Researcher: The target is a bacterial transcriptional regulator of the Cro/CI family, and the binder is an antibody Fv aimed at a largely helical patch on it.

Target sequence: MSRAKRAEAKADPADVAIGARIRLFRKARGLSQQALAEVCGVTFQQIQKYERGANRVSGSMMGRIAKAVDRKIAELHGEIAGDPDDQSSLAKLLELAKSQDVQDTLLIMGELSPRDQKVVLAVARTLRDAS

Starting binder: VH: DVQLQESGPSLVKPSQTLSLTCSVTGDSVTSDYWSWIRKFPGNRLEYMGFVFHNGNTFYNPSLKSRISITRDTSKNQYYLDLNSVTTEDTATYYCANTLLEYWGQGTLVTVSA VL: DIVLTQSPATLSVTPGNSVSLSCRASQSVDDELHWYQQKSHESPRLLIKYATESISGIPSRFSGSGSGTDFTLSINSVETEDFGMYFCQQQYNNSYTFGGGTKLEIK

Backbone model:
């Protein structure tokens, strides 16, 4: 089976995930695939293949794409914006939750059983939807 | 809150250059991508182009030989220049961010001898 | 280049009824299609992005469906403030083409 045929039939899941993030971030900026291609110095068809995960994105191309969509390379790999350490995701959540009541809710939620967590979430959703 | 305001002449003579300014408040002109759109008599909309956060531009191919979009980061403004206008360029011109979430109020420009 | 054909050109509806507006692309634009409303003397307003994605602040009676070449904007239980022009726009290439519009008017 040819190399092109194998790539079209079964794309690497990591490349598919990176491609999906490229597509998400490009769309968030209102860029066409053609506009992204022009900024990155590749063809329109190449951007389409990157976004589907049909072609692997090289490290240097990852940098160009990230800059074009105003994101960090780590975000294309699936990391939440900020420090690439695992703690950056938690730090960001705590930063967004500056209310003491929100902070306390998060801490208490973490101590609950999975069943009780679902109960608290259901109540929160009801209150949000009633407002 | 982001606000956009078009300014410039309401009347331009054929063969001249149409020049418009968009003033951006509530956001930096370097933090988004900024577009020009026009609406012709008869309710037809045309996307004209945009300026990228690094100053690069992308234009509708139908206008590429006549259009220039630039920006001035110190004034928080971006600009449209459309060369060699004809009466067919009479339209209401809007500035907007590229995802078209925020629009100016629009300014009518008439091209007439 | 990509042509977007909107139909019908004019749609008359009694408030409270539901309607569907069609946008057909001359070639596939994947999900790179947006819907806008423009009322008299106002600037256009984004209603739906990327065929189906809702916009914060837009009433839930507006929804989008479709992909490829055939797209639909649905308005469930039309209200009097909904009358005006509706446009689709493709973001697949750098022409960013708009459709010709559908006028929604009171019956």
């Amino acid at each position: 089976m040819s190399r092109a045929k194998r790539a079209e039939a079964k794309a690497d899941p990591a490349d598919v995930a990176i491609g999906a993030r490229i597509r998400l971030f490009r769309k968030a900026r209102g860029l066409s695939q053609q506009a992204l291609a022009e900024v990155c110095g590749v063809t329109f068809q190449q951007i389409q293949k990157y976004e589907r995960g049909a072609n692997r994105v090289s490290g240097s191309m990852m940098g160009r794409i990230a800059k074009a969509v105003d994101r960090k390379i780590a975000e294309l790999h699936g990391e939440i914006a900020g420090d690439p350490d695992d703690q950056s995701s938690l730090a960001k959540l705590l930063e967004l939750a500056k209310s003491q009541d929100v902070q306390d809710t998060l801490l208490i939620m973490g101590e609950l059983s999975p069943r009780d967590q679902k109960v608290v979430l259901a109540v929160a959703r009801t209150l949000r939807d009633a407002s | 809150d982001v606000q956009l305001q078009e300014s410039g002449p309401s009347l331009v003579k054929p063969s001249q250059t149409l020049s418009l300014t968009c003033s951006v408040t509530g956001d930096s002109v370097t933090s988004d991508y900024w577009s020009w759109i026009r609406k012709f008599p008869g309710n037809r909309l045309e996307y004209m182009g945009f300026v990228f956060h690094n100053g690069n531009t992308f234009y509708n191919p139908s206008l590429k030989s006549r259009i220039s979009i630039t920006r001035d980061t110190s004034k928080n403004q971006y600009y449209l220049d459309l060369n060699s206008v004809t009466t067919e360029d009479t339209a209401t011109y809007y500035c907007a961010n590229t995802l078209l979430e925020y629009w100016g109020q629009g300014t009518l420009v008439t091209v007439s001898a | 280049d990509i042509v977007l054909t909107q139909s019908p050109a004019t749609l008359s509806v009694t408030p409270g009824n539901s309607v569907s507006l069609s946008c057909r692309a001359s070639q596939s634009v994947d999900d790179e299609l947006h819907w806008y409303q423009q009322k008299s003397h106002e600037s256009p307003r984004l209603l739906i992005k990327y065929a189906t994605e809702s916009i914060s602040g837009i009433p839930s009676r507006f929804s989008g469906s479709g992909s490829g070449t055939d797209f639909t904007l649905s308005i469930n239980s039309v209200e009097t403030e909904d009358f005006g022009m509706y446009f689709c726009q493709q973001q697949y290439n750098n022409s960013y083409t708009f459709g010709g519009g559908t006028k929604l008017e009171i019956k």

Modeller: The site runs from basic Arg23, Arg26, Lys27 and Arg29, through the Gly30–Leu31–Ser32 loop, to Gln34, Ala35, Glu38 and Val39, with Phe44, Gln48 and Ala68 nearby. Binder residues carry HC or LC, for heavy or light chain, and are numbered sequentially along each; unprefixed residues are the target's. All structures and binding changes here are computed, not measured. Each trial is compared with the parent, the best design so far.

Researcher: Start with HC Y33D, N56Q and T98L. HC Tyr33 touches Arg29 and Leu31 and hydrogen-bonds to the Ala68 backbone, HC Asn56 has no steady partner, and HC Thr98 rests on Gly30. Better or worse?

Modeller: Predicted better, so this becomes the parent. HC Asp33 forms a salt bridge with Arg29, HC Gln56 reaches Val39, and HC Leu98 still covers Gly30. HC His53 moves its hydrogen bond from the Lys67 backbone to Arg29. Charge pairing plausibly helps, but the swaps share the credit.

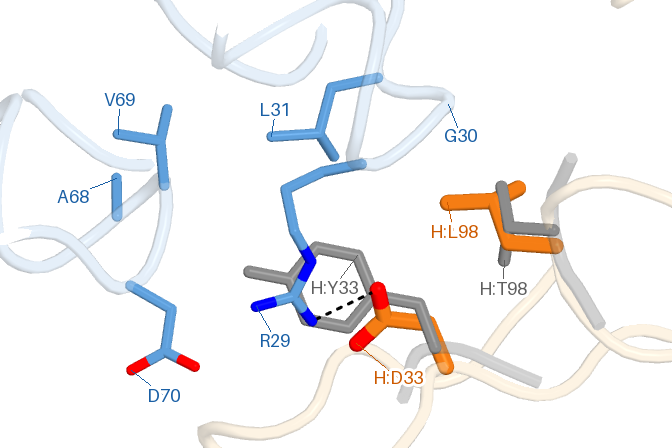
HC Y33D and T98L near Arg29, Gly30 and Leu31, with old side chains gray, new ones orange and target residues blue. In every panel, a dashed line is a polar contact in that particular model; some don't hold up in repeat predictions, and the text doesn't count them.

Researcher: Would you order LC Y50T, N93L and Y96V? LC Tyr50 lies against Lys27 and bonds to its backbone, LC Asn93 grazes Ser32 and Gln34, and LC Tyr96 bonds to the Gly30 and Ser32 backbone.

Modeller: No, predicted binding drops sharply, and the complex cannot be placed reliably. The shorter replacements probably cannot reach the backbone groups those tyrosines hold.

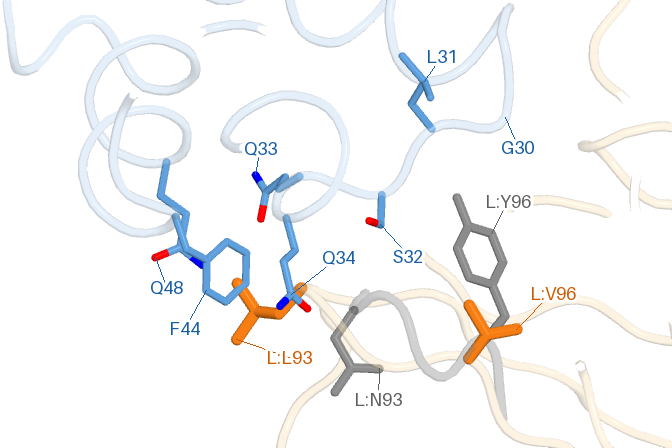
LC N93L and Y96V, overlaid on the parent's pose near Gly30, Ser32 and Gln34.

Researcher: Do HC H53V and LC E32K tend to improve or spoil binding? HC His53 bonds to Arg29, and LC Glu32 pairs with Arg23 and Arg26.

Modeller: They are predicted to spoil it badly, leaving no trustworthy pose. Lysine facing arginines would turn attraction into repulsion, and valine's side chain cannot hydrogen-bond.

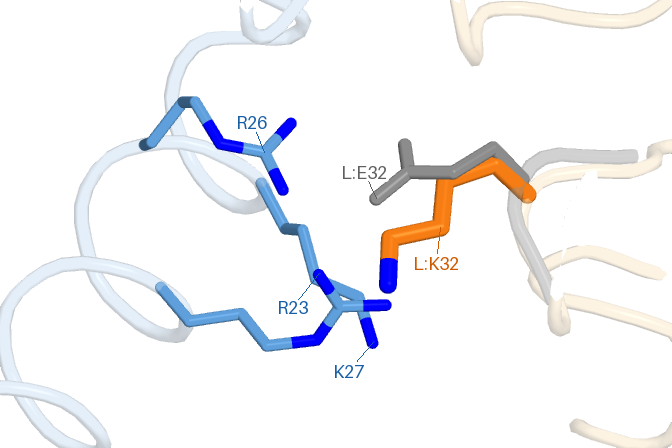
LC E32K, overlaid on the parent's pose beside Arg23, Arg26 and Lys27.

Researcher: Which direction for HC N54G and L98H? HC Asn54 brushes Val39, and HC Leu98 covers Gly30.

Modeller: No real predicted change, so the parent stays. HC His98 keeps Gly30 and bonds to its backbone, while HC Gly54 has no steady partner. HC Phe52 loses Val39 and HC Leu99 loses Gly30, perhaps cancelling the gain.

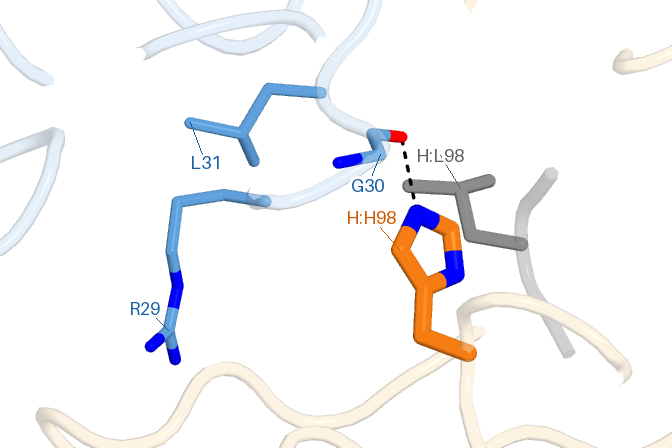
HC L98H beside Arg29, Gly30 and Leu31.

Researcher: Take HC F50Y and F58I with LC N94T. HC Phe50 touches Leu31, and HC Phe58 covers Ala35, Glu38 and Val39. LC Asn94 bonds to Ser32, Gln34, Ala35 and Glu38. Better or worse?

Modeller: Far worse in the prediction, with no dependable pose. I suspect threonine cannot reproduce the asparagine's hydrogen-bond network, though the other swaps may contribute.

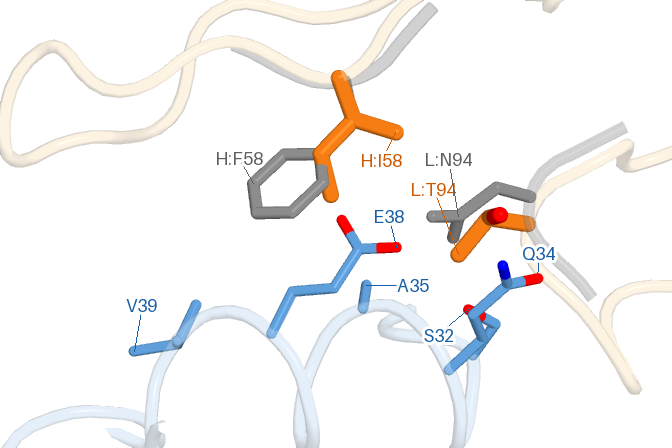
LC N94T and HC F58I, overlaid on the parent's pose near Ser32, Ala35 and Glu38.

Researcher: Is HC L98I with LC D30N and Y96H worth ordering? HC Leu98 covers Gly30, LC Asp30 skims Arg23, and LC Tyr96 holds the loop backbone.

Modeller: No, expected binding drops. HC Ile98 keeps Gly30 and LC Asn30 stays peripheral, but LC His96 has no lasting contact. LC Gln91 also loses Leu31, and LC Asn94 its bond to Ala35. Histidine may be too short to anchor the loop.

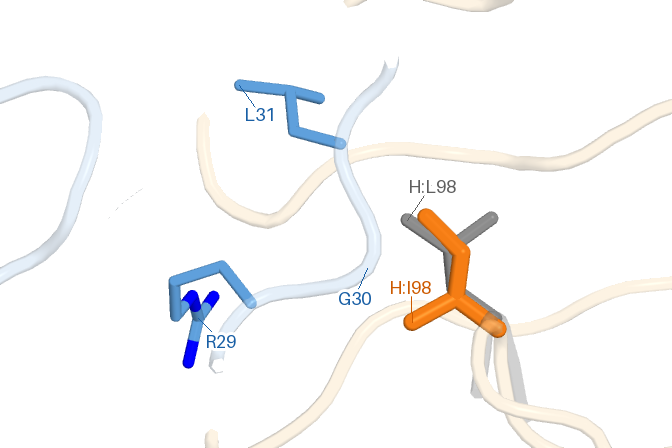
HC L98I beside Arg29, Gly30 and Leu31.

Researcher: Do HC F52V and L98G help or hurt? HC Phe52 sits against Leu31, Val39 and Ala68, and HC Leu98 against Gly30.

Modeller: They are predicted to hurt. HC Val52 only grazes Leu31, and HC Gly98 hardly meets Gly30. Shrinking both probably leaves the target's nonpolar surface poorly covered.

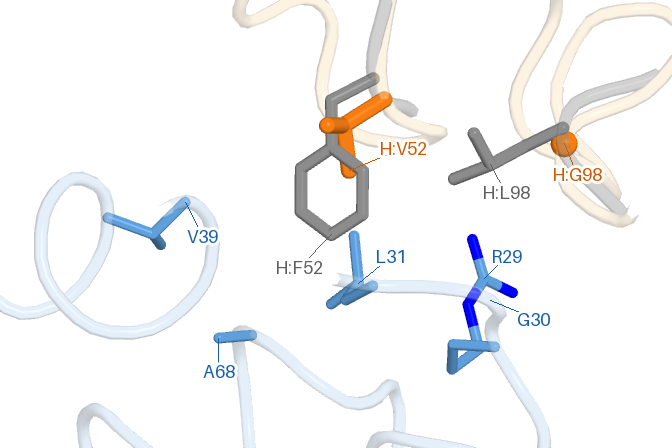
HC F52V and L98G near Gly30, Leu31, Val39 and Ala68.

Researcher: Which way for HC H53N and F58I? HC His53 bonds to Arg29, and HC Phe58 spans Ala35, Glu38 and Val39.

Modeller: Upward in the prediction, giving a new parent. HC Asn53 keeps the bond, and HC Ile58 keeps Ala35 and Glu38. HC Phe52 gains Arg29, and HC Lys64 forms a salt bridge with Glu38. Smaller side chains may let neighbours settle closer. F58I alone is now a less likely cause of the earlier drop.

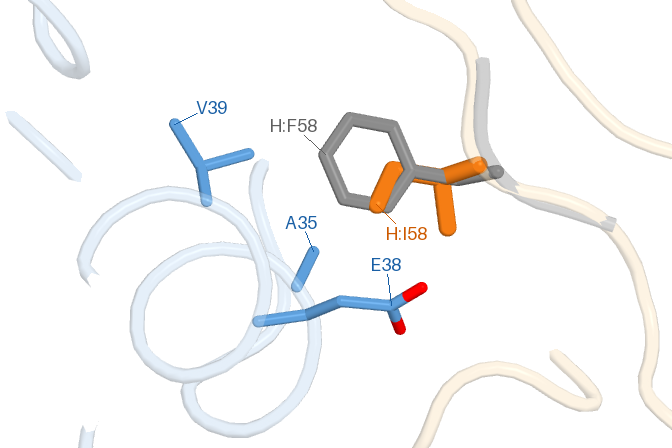
HC F58I near Ala35, Glu38 and Val39, with the old binder overlaid on the new pose.

Researcher: HC Q56E and LC N94D: better or worse? HC Gln56 now just brushes Val39, while LC Asn94 keeps its network, including Glu38.

Modeller: Predicted far worse, with the pose uncertain. Both add negative charge near Glu38, and aspartate lacks asparagine's side-chain hydrogen-bond donor, which could explain it.

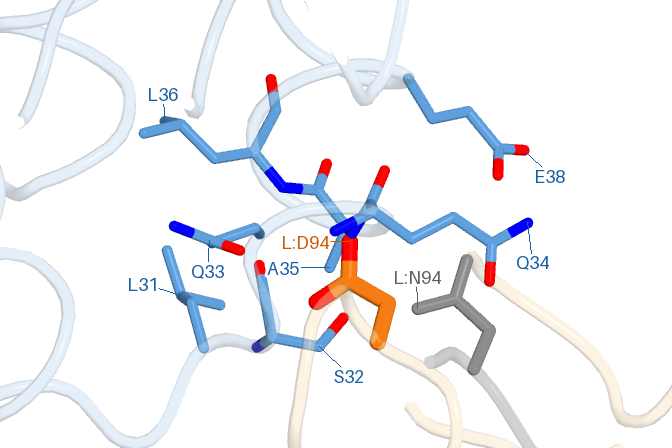
LC N94D, overlaid on the parent's pose near Ser32, Gln34 and Glu38.

Researcher: Should I order HC F50M with LC Y92Q? HC Phe50 touches Leu31, and LC Tyr92 lies against Phe44 and bonds to Gln48.

Modeller: No, modelled binding falls steeply. HC Met50 finds no steady partner, and HC Leu99 loses Arg29. LC Gln92 bonds to Gln33 and the Gln34 backbone instead. Those bonds apparently cannot replace the aromatic packing.

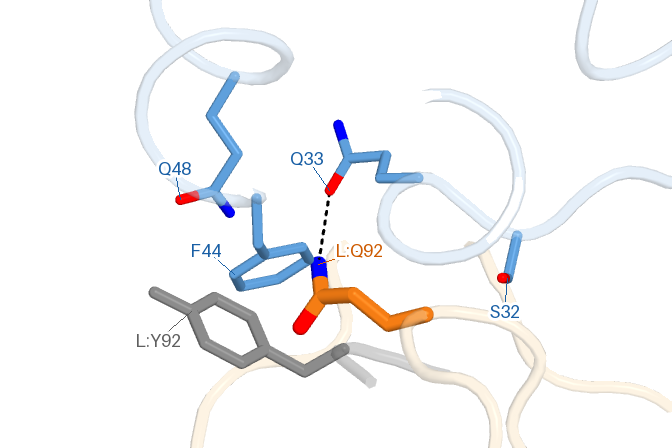
LC Y92Q near Gln33, Phe44 and Gln48.

Researcher: Does HC F52H alone improve or spoil things? HC Phe52 contacts Arg29, Leu31 and Val39.

Modeller: It seems to do neither in the prediction, so it is not kept. HC His52 touches Val39 and Ala68 and bonds to the Ala68 backbone. HC Phe50, Leu98 and Leu99 gain packing, but HC Asn53 loses its Arg29 bond, HC Ile58 loses Ala35, and HC Lys64 its salt bridge. It looks like an even trade.

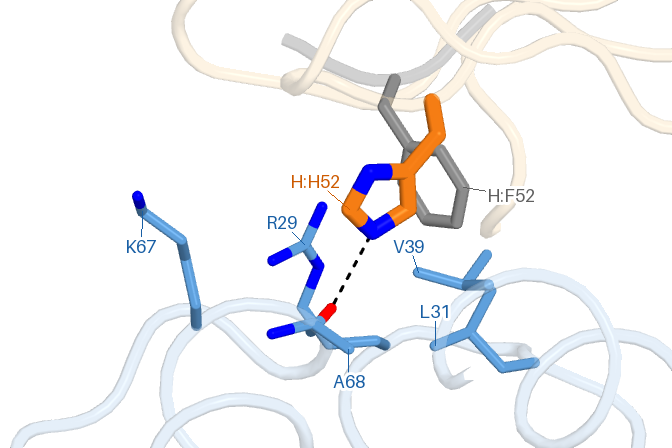
HC F52H among Arg29, Leu31, Val39 and Ala68.

Researcher: Which direction for HC L99E and LC N94H? HC Leu99 leans on Arg29, and LC Asn94 bonds across Ser32 to Glu38.

Modeller: Sharply downward in predicted binding, without a reliable pose. Glutamate near arginine sounds attractive, but it replaces a nonpolar contact, and histidine may not fit the asparagine's network.

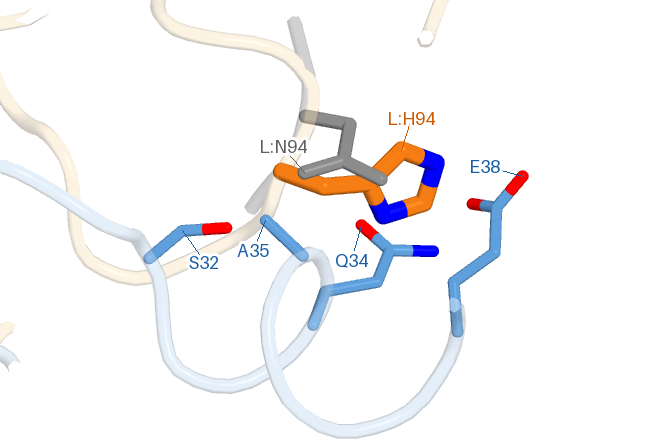
LC N94H, overlaid on the parent's pose near Ser32, Gln34, Ala35 and Glu38.

Researcher: Better or worse with HC L99I and LC Y96L? HC Leu99 meets Arg29, and LC Tyr96 bonds to the Gly30 and Ser32 backbone.

Modeller: Predicted far worse, and the docking is unresolved. Leucine has no hydroxyl to offer that backbone. Every variant replacing LC Tyr96 has lost ground, though always alongside other swaps.

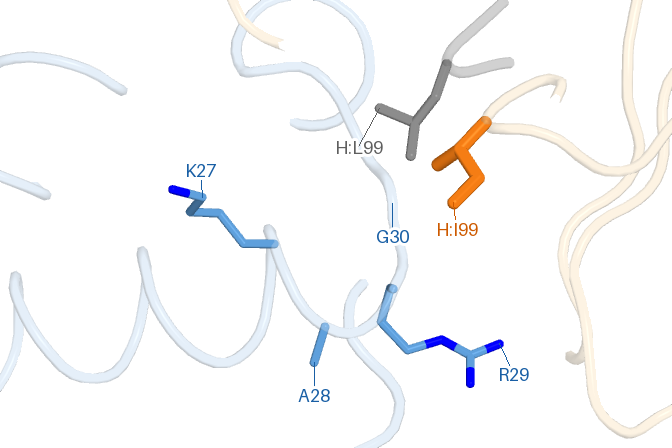
HC L99I, overlaid on the parent's pose near Ala28, Arg29 and Gly30.

Researcher: Would you order HC F52H with LC Q91G? HC Phe52 contacts Arg29, Leu31 and Val39. LC Gln91 lies along Gly30 to Ser32 and bonds to the Leu31 backbone.

Modeller: Yes, predicted binding improves, and both enter the parent. HC His52 again bonds to Ala68, with much the same trade as before, while LC Gly91 only skims Ser32. Since F52H alone is neutral, Q91G appears to make the difference in this setting. Lost contacts don't explain a gain; glycine may relieve crowding.

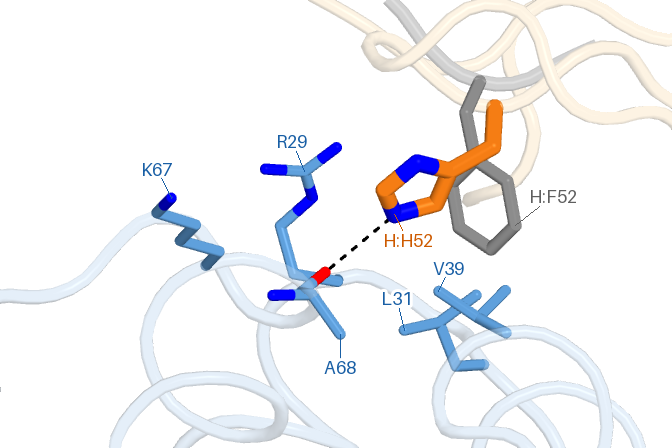
HC F52H near Leu31, Val39 and Ala68, with the old binder overlaid on the new pose.

Researcher: Do HC D33N and N53D with LC Y92F help or hurt? HC Asp33 pairs with Arg29, HC Asn53 now grazes Arg29 and Asp70, and LC Tyr92 meets Phe44 and Gln48.

Modeller: They are predicted to hurt greatly. HC Asp53 takes over the salt bridge from position 33, but sits close to the like-charged Asp70. LC Phe92 keeps Phe44 yet loses the Gln48 bond. Repulsion and the missing hydroxyl may both matter.

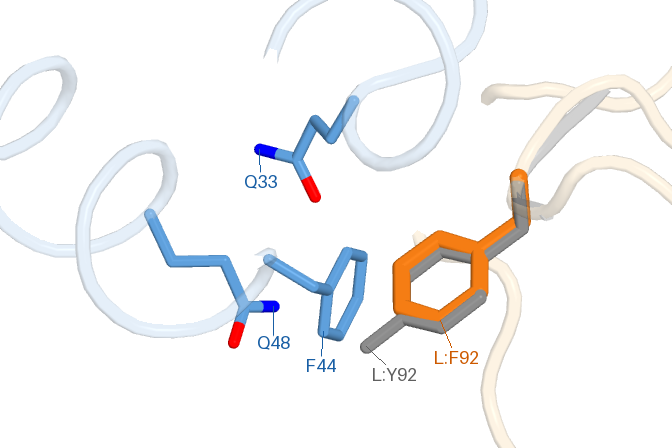
LC Y92F near Phe44 and Gln48, with the old binder overlaid on the new pose.

Researcher: Which way for HC D32N? HC Asp32 has only a glancing contact with Arg29.

Modeller: Upward in predicted binding, so it joins the parent. HC Asn32 has no steady target contact, and the contacts don't explain the gain.

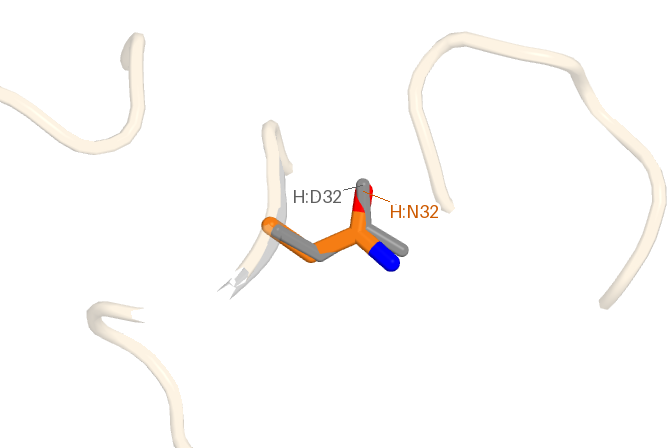
HC D32N, with no target residue close enough to be drawn.

Researcher: HC H52W and LC N93T: better or worse? HC His52 touches Val39 and bonds to Ala68, and LC Asn93 brushes Ser32 and Gln34.

Modeller: Far worse, as modelled. HC Trp52 covers Leu31, Val39 and Ala68 but drops the backbone bond, while LC Thr93 stays marginal. HC Asn53 regains Arg29, but HC Phe50 loses Ala35 and HC Gln56 loses Glu38 and Val39. The larger ring may displace its neighbours.

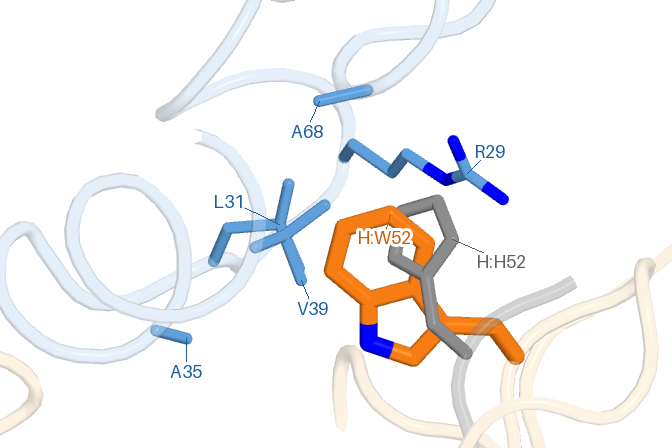
HC H52W among Leu31, Ala35, Val39 and Ala68.

Researcher: Which design comes out best?

Modeller: The one carrying HC D32N, Y33D, F52H, H53N, N56Q, F58I and T98L with LC Q91G. It is predicted to bind far better than the start, through a confidently modelled interface.

Final binder: VH: DVQLQESGPSLVKPSQTLSLTCSVTGDSVTSNDWSWIRKFPGNRLEYMGFVHNNGQTIYNPSLKSRISITRDTSKNQYYLDLNSVTTEDTATYYCANLLLEYWGQGTLVTVSA VL: DIVLTQSPATLSVTPGNSVSLSCRASQSVDDELHWYQQKSHESPRLLIKYATESISGIPSRFSGSGSGTDFTLSINSVETEDFGMYFCQQGYNNSYTFGGGTKLEIK

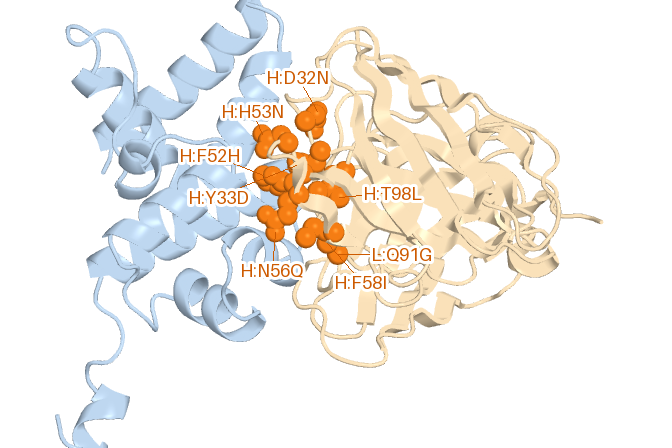
The whole final complex, with the target pale blue, the binder pale orange and changed side chains as orange spheres.

Researcher: What does this target want from a binder?

Modeller: The predictions favor acids facing its basic patch: LC Asp31 and Glu32 for Arg23, Arg26 and Lys27, and HC Asp33 for Arg29. They favor tyrosines at LC 50, 92 and 96, combining packing with hydrogen bonds, and LC Asn94 bridging Ser32 to Glu38. HC Phe50, Ile58, Leu98 and Leu99 supply nonpolar cover from Arg29 to Glu38. Beside Val39, a medium-sized ring suits HC 52 and glutamine suits HC 56, while LC 91 can be glycine.

They disfavor positive charge facing the arginines, new acids near Glu38 or Asp70, a small or oversized side chain at HC 52, and replacing LC Asn94 or those tyrosines. These warnings come from combined swaps, so blame on any one position remains an inference.